Q: We start with a target, a bacterial DUF4286 family protein: MKYAIVITYSFHPAWLQKTWQEREDYTRIHVEPIFASYAGKVSVRLFDAEAFSTRYSDFMLLETEDLKDYYYMIETLRESQLFKDNLVEFKEVILGIEDGFRNYERDVLNHPNP

And a 78-residue minibinder: SLEEAVVDTVSFVRAALIKIKGDPEKKKKFLKKVAKEGEEIGVTPEVVKEAIELAKKYDDPFMKETAEALEELLKMLQ

Modelled complex:
């Protein structure tokens, strides 16, 4: 069973006041190690959304077969300097199961899938 | 550059330590491997000294552990 999670978020003014180089170094020090430590367990893709939404500036797409891996990665992120420095605010979390209803039809209702 | 190597060193050691989750045998093996093979990727005593100073600027749980691990690594390189 494969899960997809979308987390929308925005950066606080303290982050926006950083230079491009400061943001790059900060990300490589505090954020990338967390995502890298869960490589192969949780896939992470980051998307710029500032031109498409007034409610958030970014979102991330996470995929995993084990929600425990997702949960631990997010708690690790929430304990990181990124959150200690109050640089980001999570807005919405959307969770789904890939082919969830299709698999229910196959496995529970015994309907063949095409 | 030296600055890039310092940031890279903090980053990959932190990632490894998060993955290791405090297992002392895995930490020891990781640090020994870095001490033996790290020169090829720029992990020199000079880089490690600067990486310790960089990691110490921060106070989250894994960054504290990262600074300690880098201090151990420096001892292995000397």
């Amino acid at each position: 069973m494969k899960y997809a999670i979308v987390i929308t978020y925005s950066f606080h003014p303290a982050w926006l006041q950083k230079t491009w180089q400061e943001r790059e170094d900060y990300t490589r020090i505090h954020v990338e190690p967390i995502f890298a430590s869960y490589a192969g367990k949780v896939s992470v893709r980051l998307f710029d959304a500032e031109a498409f939404s007034t409610r958030y500036s970014d979102f991330m797409l996470l995929e995993t077969e084990d929600l425990k891996d997702y949960y631990y990665m997010i708690e690790t992120l929430r304990e990181s300097q990124l959150f200690k420095d109050n640089l980001v605010e999570f807005k919405e979390v959307i969770l789904g199961i890939e082919d969830g209803f299709r698999n229910y039809e196959r496995d529970v209702l015994n309907h063949p899938n095409p | 550059s030296l600055e890039e190597a310092v940031v890279d060193t903090v980053s990959f050691v932190r990632a490894a330590l998060i993955k290791i989750k405090g297992d002392p045998e895995k930490k020891k093996k990781f640090l020994k491997k870095v001490a033996k093979e790290g020169e090829e990727i720029g992990v020199t005593p000079e880089v490690v000294k600067e990486a310790i100073e960089l990691a110490k600027k921060y106070d989250d749980p894994f960054m504290k552990e990262t600074a300690e691990a880098l201090e151990e690594l420096l001892k292995m390189l000397q």

Where do they meet?

A: On a mostly helical target surface spanning R28 to S37 and T76 to K84. Binder helix 1 lies along the first stretch, with D8 salt-bridged to target R28. The binder's 58–60 loop and the start of helix 4 meet the second. All structures and binding effects here are computed predictions, not measurements.

Q: Is Y58F predicted to bind more strongly than the starting design, or more weakly?

A: More weakly. Like tyrosine, phenylalanine in this loop rests against target H30 and Q81. Binder V7 gains target I29, but binder R14 loses its hydrogen bond to I29's backbone and its packing on H30. The missing hydroxyl may matter indirectly.

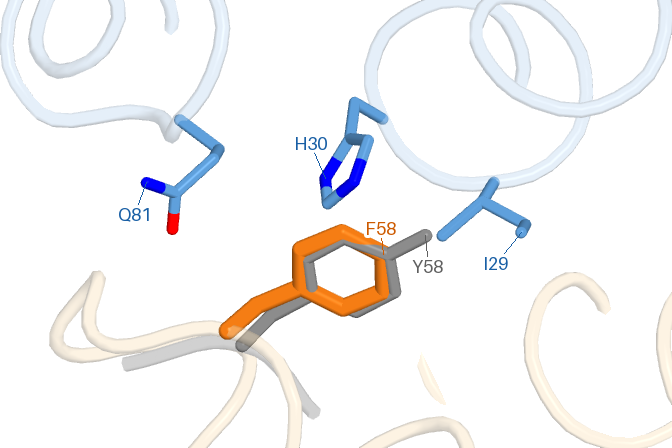
Y58F beside target I29, H30 and Q81, with the old side chain gray, the new one orange and target residues blue. Each close-up shows one of several predicted models, with close polar atoms joined by dashes; the text counts only contacts that most of the models share.

Q: Should I expect K19H to boost binding?

A: No, expect a decline. The helix 1 lysine only grazes target S37, and the histidine variant has no reliable pose. So faint a contact doesn't explain the loss.

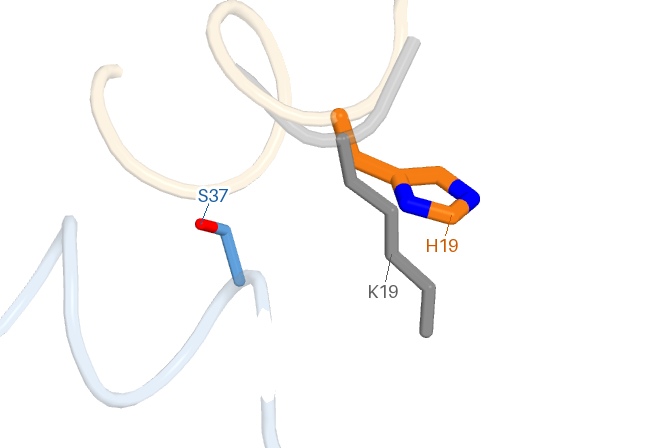
K19H near target S37.

Q: If D59I were the only change, would predicted binding stay the same?

A: No, it would drop sharply. This loop aspartate hydrogen-bonds to target Q81 through both backbone and side chain. Isoleucine's side chain cannot, which may be why its variant finds no dependable placement.

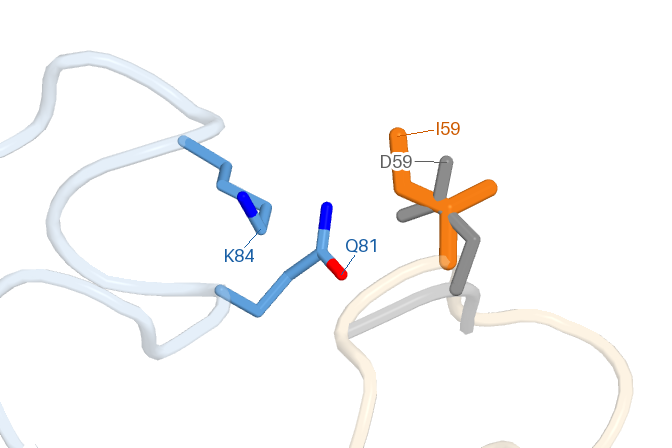
D59I with target Q81 and K84.

Q: Is the D60H variant modeled as binding more tightly?

A: No, far more weakly. The loop's next aspartate lies against target S80 and K84, its backbone bonding to Q81. Histidine leaves the pose uncertain, perhaps because it is bulkier and lacks a negative charge beside that lysine.

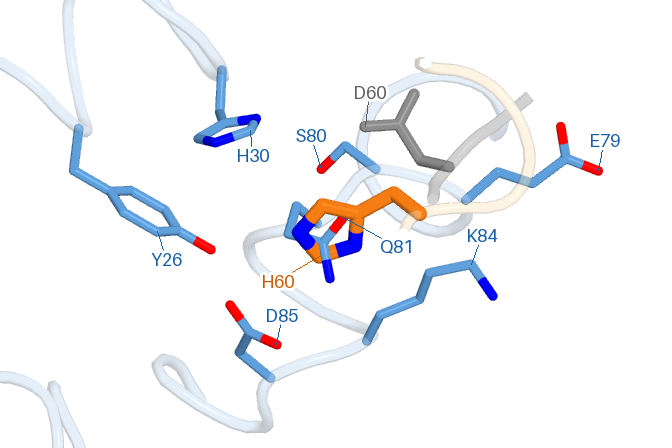
D60H overlaid on the earlier design's pose, near target S80, Q81 and K84.

Q: Is D60Q a predicted improvement?

A: No, a large regression, again without a trustworthy pose. Glutamine is polar but longer and neutral, so polarity alone seems unable to replace aspartate against target S80 and Q81.

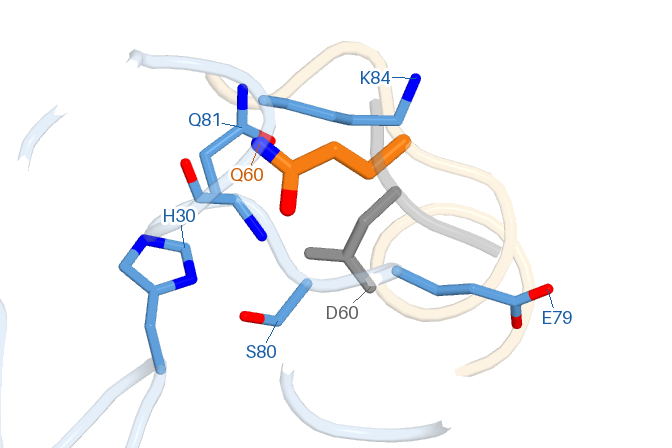
D60Q overlaid on the earlier design's pose, with target S80, Q81 and K84.

Q: How does R14W compare with the working design in predicted affinity?

A: It falls far short. From helix 1, arginine hydrogen-bonds to the backbone of target I29 and H30 and leans on H30 and P33. Tryptophan's rigid rings probably cannot mimic that flexible, charged reach, and the binding arrangement becomes unclear.

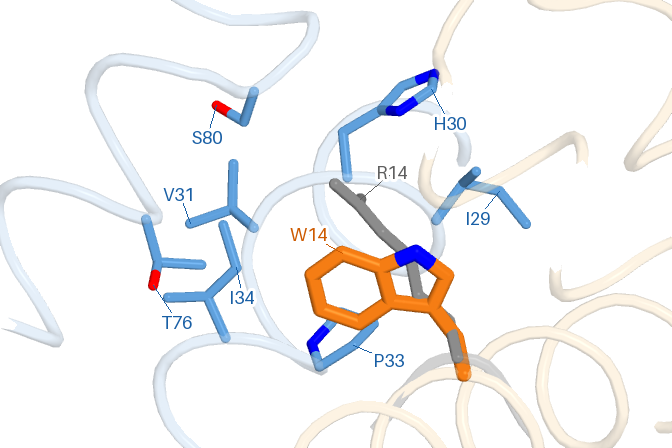
R14W among target I29, H30 and P33.

Q: Does R14K make a stronger or weaker binder in the models?

A: A stronger one, so it becomes the working design. Lysine gives up target H30 but keeps the I29 backbone bond and the P33 contact. Elsewhere, binder D59 meets target K84, binder D60 adds a bond to target Q81's backbone, and binder F62 reaches target E79. A slimmer cation may let that region settle closer.

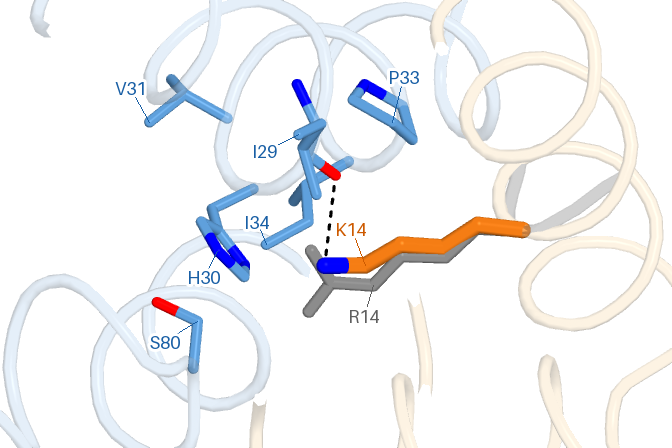
R14K among target I29, H30 and P33.

Q: Would you expect a boost from A15R?

A: No, a decline. Alanine in helix 1 sits on target P33. Arginine extends to A36 and S37 as well, while binder V7 and I18 also gain contacts. That extra touching doesn't account for the loss, though confining a long, charged side chain may be costly.

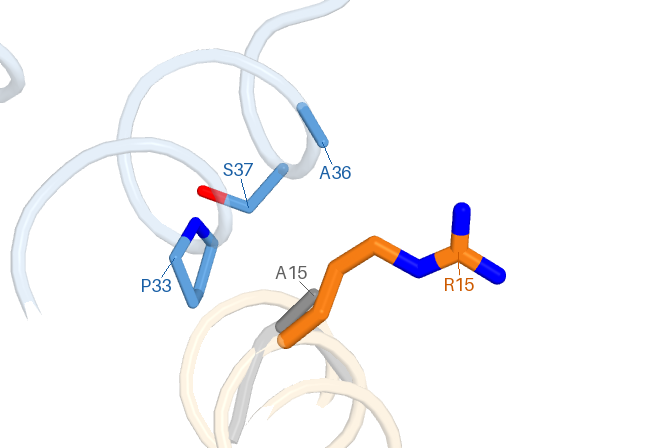
A15R beside target P33, A36 and S37.

Q: With K21Y alone, would computed binding remain the same?

A: Yes, about the same, and K21 stays. Tyrosine removes a like-charge pairing between this loop and target K41 and hydrogen-bonds to target Y38. Binder F62 loses target E79, however, so the effects may cancel.

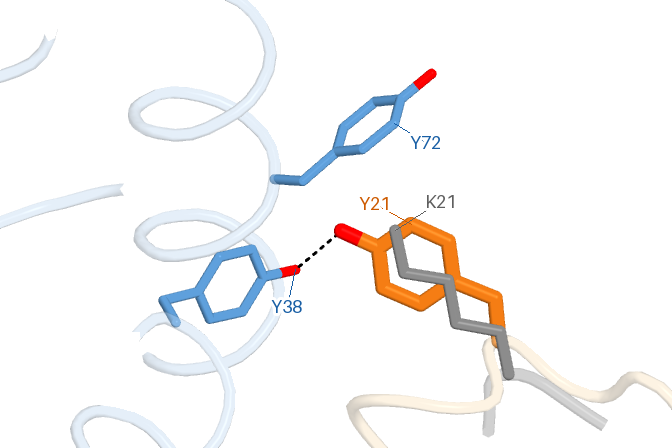
K21Y with target Y38 and Y72.

Q: Does Y58E tighten predicted binding?

A: No, it weakens it greatly, leaving no convincing pose. Glutamate offers a charge where tyrosine lays a broad ring against target H30 and Q81, and it likely covers them poorly.

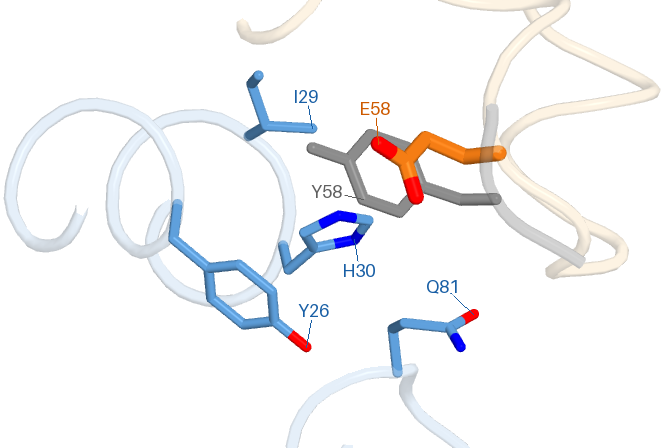
Y58E near target I29, H30 and Q81.

Q: Is the opposite charge, Y58R, an improvement in the models?

A: No, a steep regression, with similarly doubtful placement. Since either charge costs more than phenylalanine does, the surface at target H30 and Q81 appears to favor a neutral aromatic ring.

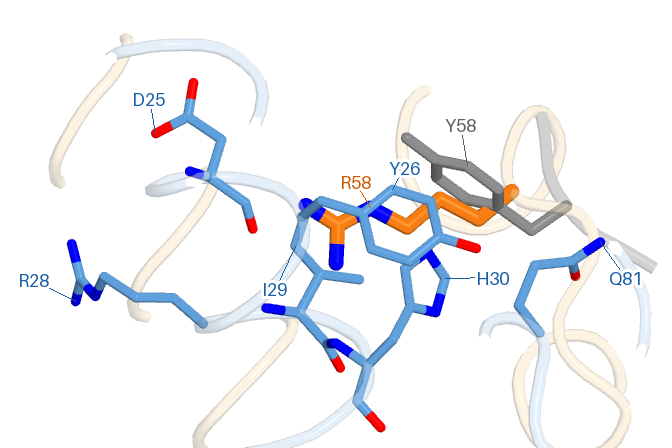
Y58R overlaid on the earlier design's pose, near target I29, H30 and Q81.

Q: How does the expected affinity of D60M compare?

A: It is far below the working design's. Aspartate now nestles against target S80 and Q81, hydrogen-bonding with the latter. Nonpolar methionine yields no settled pose. Like histidine and glutamine, it suggests this spot needs something short and acidic.

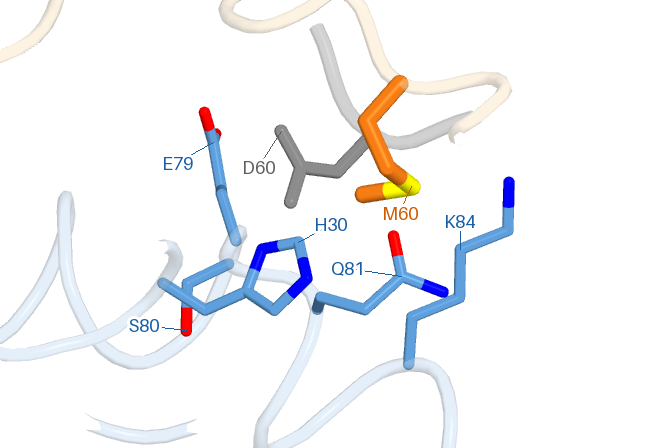
D60M with target S80, Q81 and K84.

Q: Is L54R predicted to be stronger or weaker?

A: Weaker. Both side chains reach from helix 3 to target I29, so the contacts alone don't explain it. Leucine is presumably the better partner for a hydrophobic isoleucine.

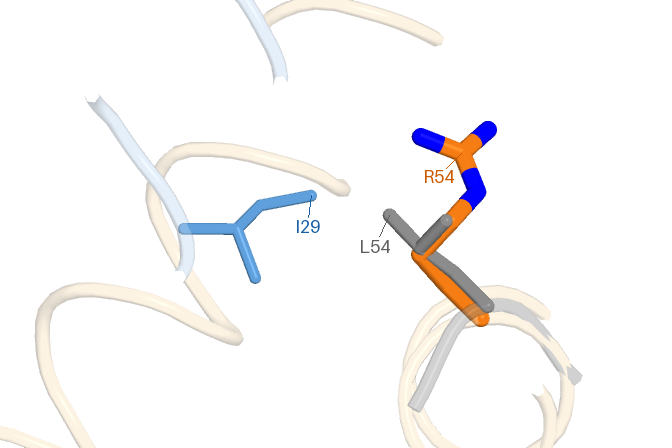
L54R against target I29.

Q: Should I expect M63F to help binding?

A: No, expect a large decline. Methionine in helix 4 fits against target I29 and H30, whereas the phenylalanine variant cannot be placed with confidence. Both are hydrophobic, so the ring's bulk and stiffness are the likely problem.

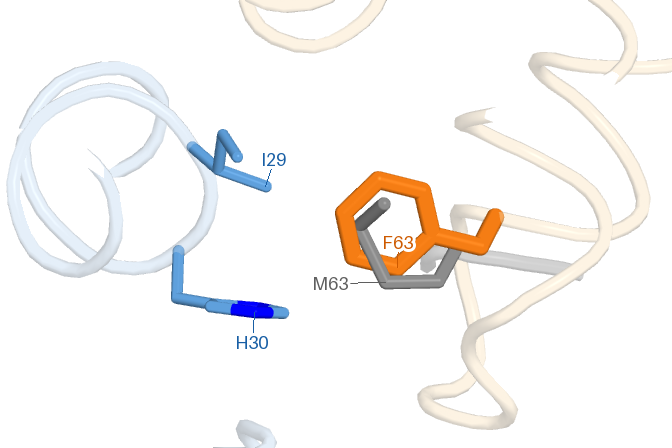
M63F beside target I29 and H30.

Q: Would F62Q by itself leave predicted binding unchanged?

A: No, binding would increase, and this mutation joins R14K in the working design. Phenylalanine in helix 4 lies on target T76 and E79. Glutamine instead hydrogen-bonds to T76's backbone and touches S80, which seems to suit this polar patch. Binder K14 shifts its backbone partner from target I29 to H30, and binder D60 loses its bond to target Q81's backbone.

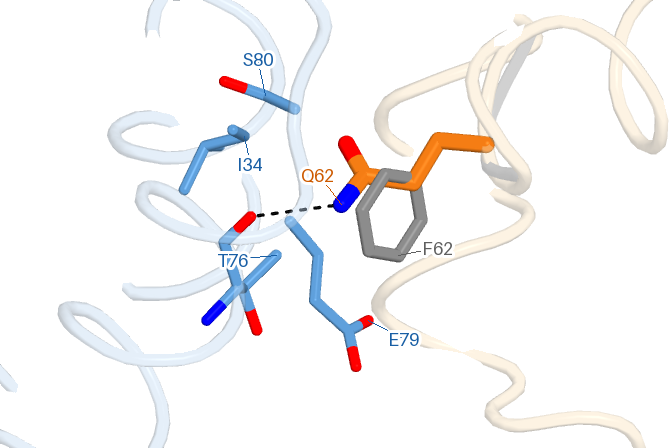
F62Q with target T76, E79 and S80.

Q: Is the K14L variant expected to bind more tightly?

A: No, much less tightly, and its pose is unresolved. Lysine lies along target H30 and P33 and bonds to H30's backbone. Leucine could supply packing but no such bond. Together with tryptophan, it points to a need for a flexible, charged donor.

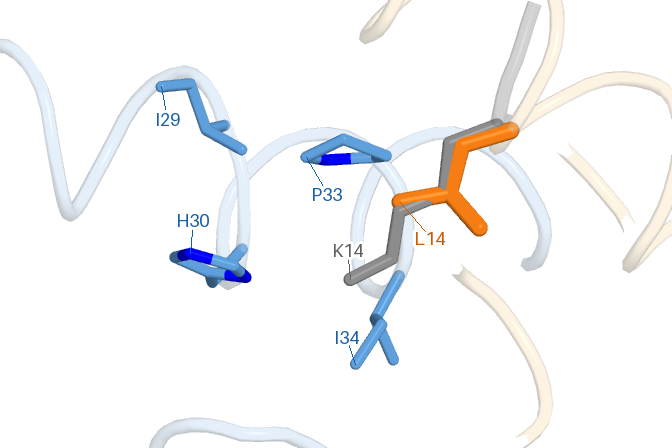
K14L among target I29, H30 and P33.

Q: Does Q62H improve computed binding?

A: No, it is neither better nor worse, so Q62 stays. Histidine trades the bond to target T76's backbone for one to E79 and rests on both residues. Binder K14 and D60 regain the backbone bonds they lost with F62Q. Apparently either polar side chain can serve.

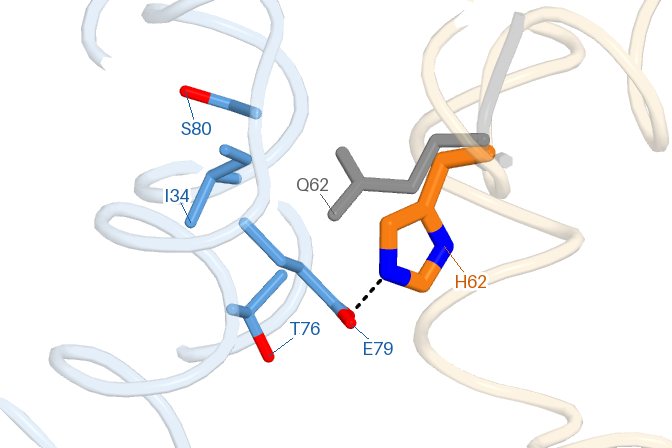
Q62H with target T76, E79 and S80.

Q: How does P61Q compare with the working design in modeled affinity?

A: It outperforms it and is kept. Proline at the start of helix 4 just brushes target E79, and glutamine makes no consistent target contact, although binder Y58 gains target I29. Direct contacts don't explain the gain; replacing proline may let the neighboring loop adjust.

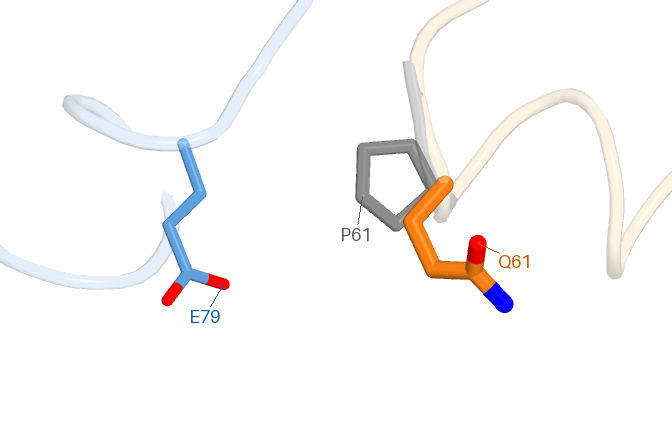
P61Q near target E79.

Q: Which design is best overall?

A: R14K+P61Q+F62Q, with a confidently modeled interface and far better predicted binding than the start: SLEEAVVDTVSFVKAALIKIKGDPEKKKKFLKKVAKEGEEIGVTPEVVKEAIELAKKYDDQQMKETAEALEELLKMLQ

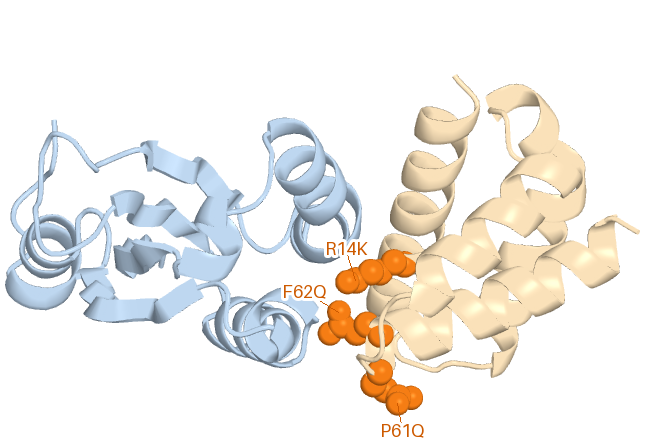
The final complex, target pale blue and binder pale orange, with the side chains changed from the start as orange spheres.

Q: What does this target want from a binder?

A: The predictions favor surrounding target I29 and H30 with binder L54, Y58 and M63: an aliphatic side chain, an aromatic ring with its hydroxyl, and a flexible hydrophobe. They favor lysine at binder 14, donating a hydrogen bond to the target backbone there. Binder D59 and D60 anchor the loop on target Q81, with D59 also salt-bridged to target K84 in the final model. Binder 62 does best with glutamine or histidine facing target T76 to S80, and 61 with glutamine over proline.

Along helix 1, binder V7, D8 and S11 hold target R28, and binder I18 covers target I34, S37 and T76, though no round tests those positions. Small A15 suffices against target P33.

The predictions disfavor charge at binder 54 or 58, hydrophobes at 14, larger neutral replacements for the two loop aspartates, phenylalanine at 63, arginine at 15 and histidine at 19. Extra contacts alone do not ensure better predicted binding.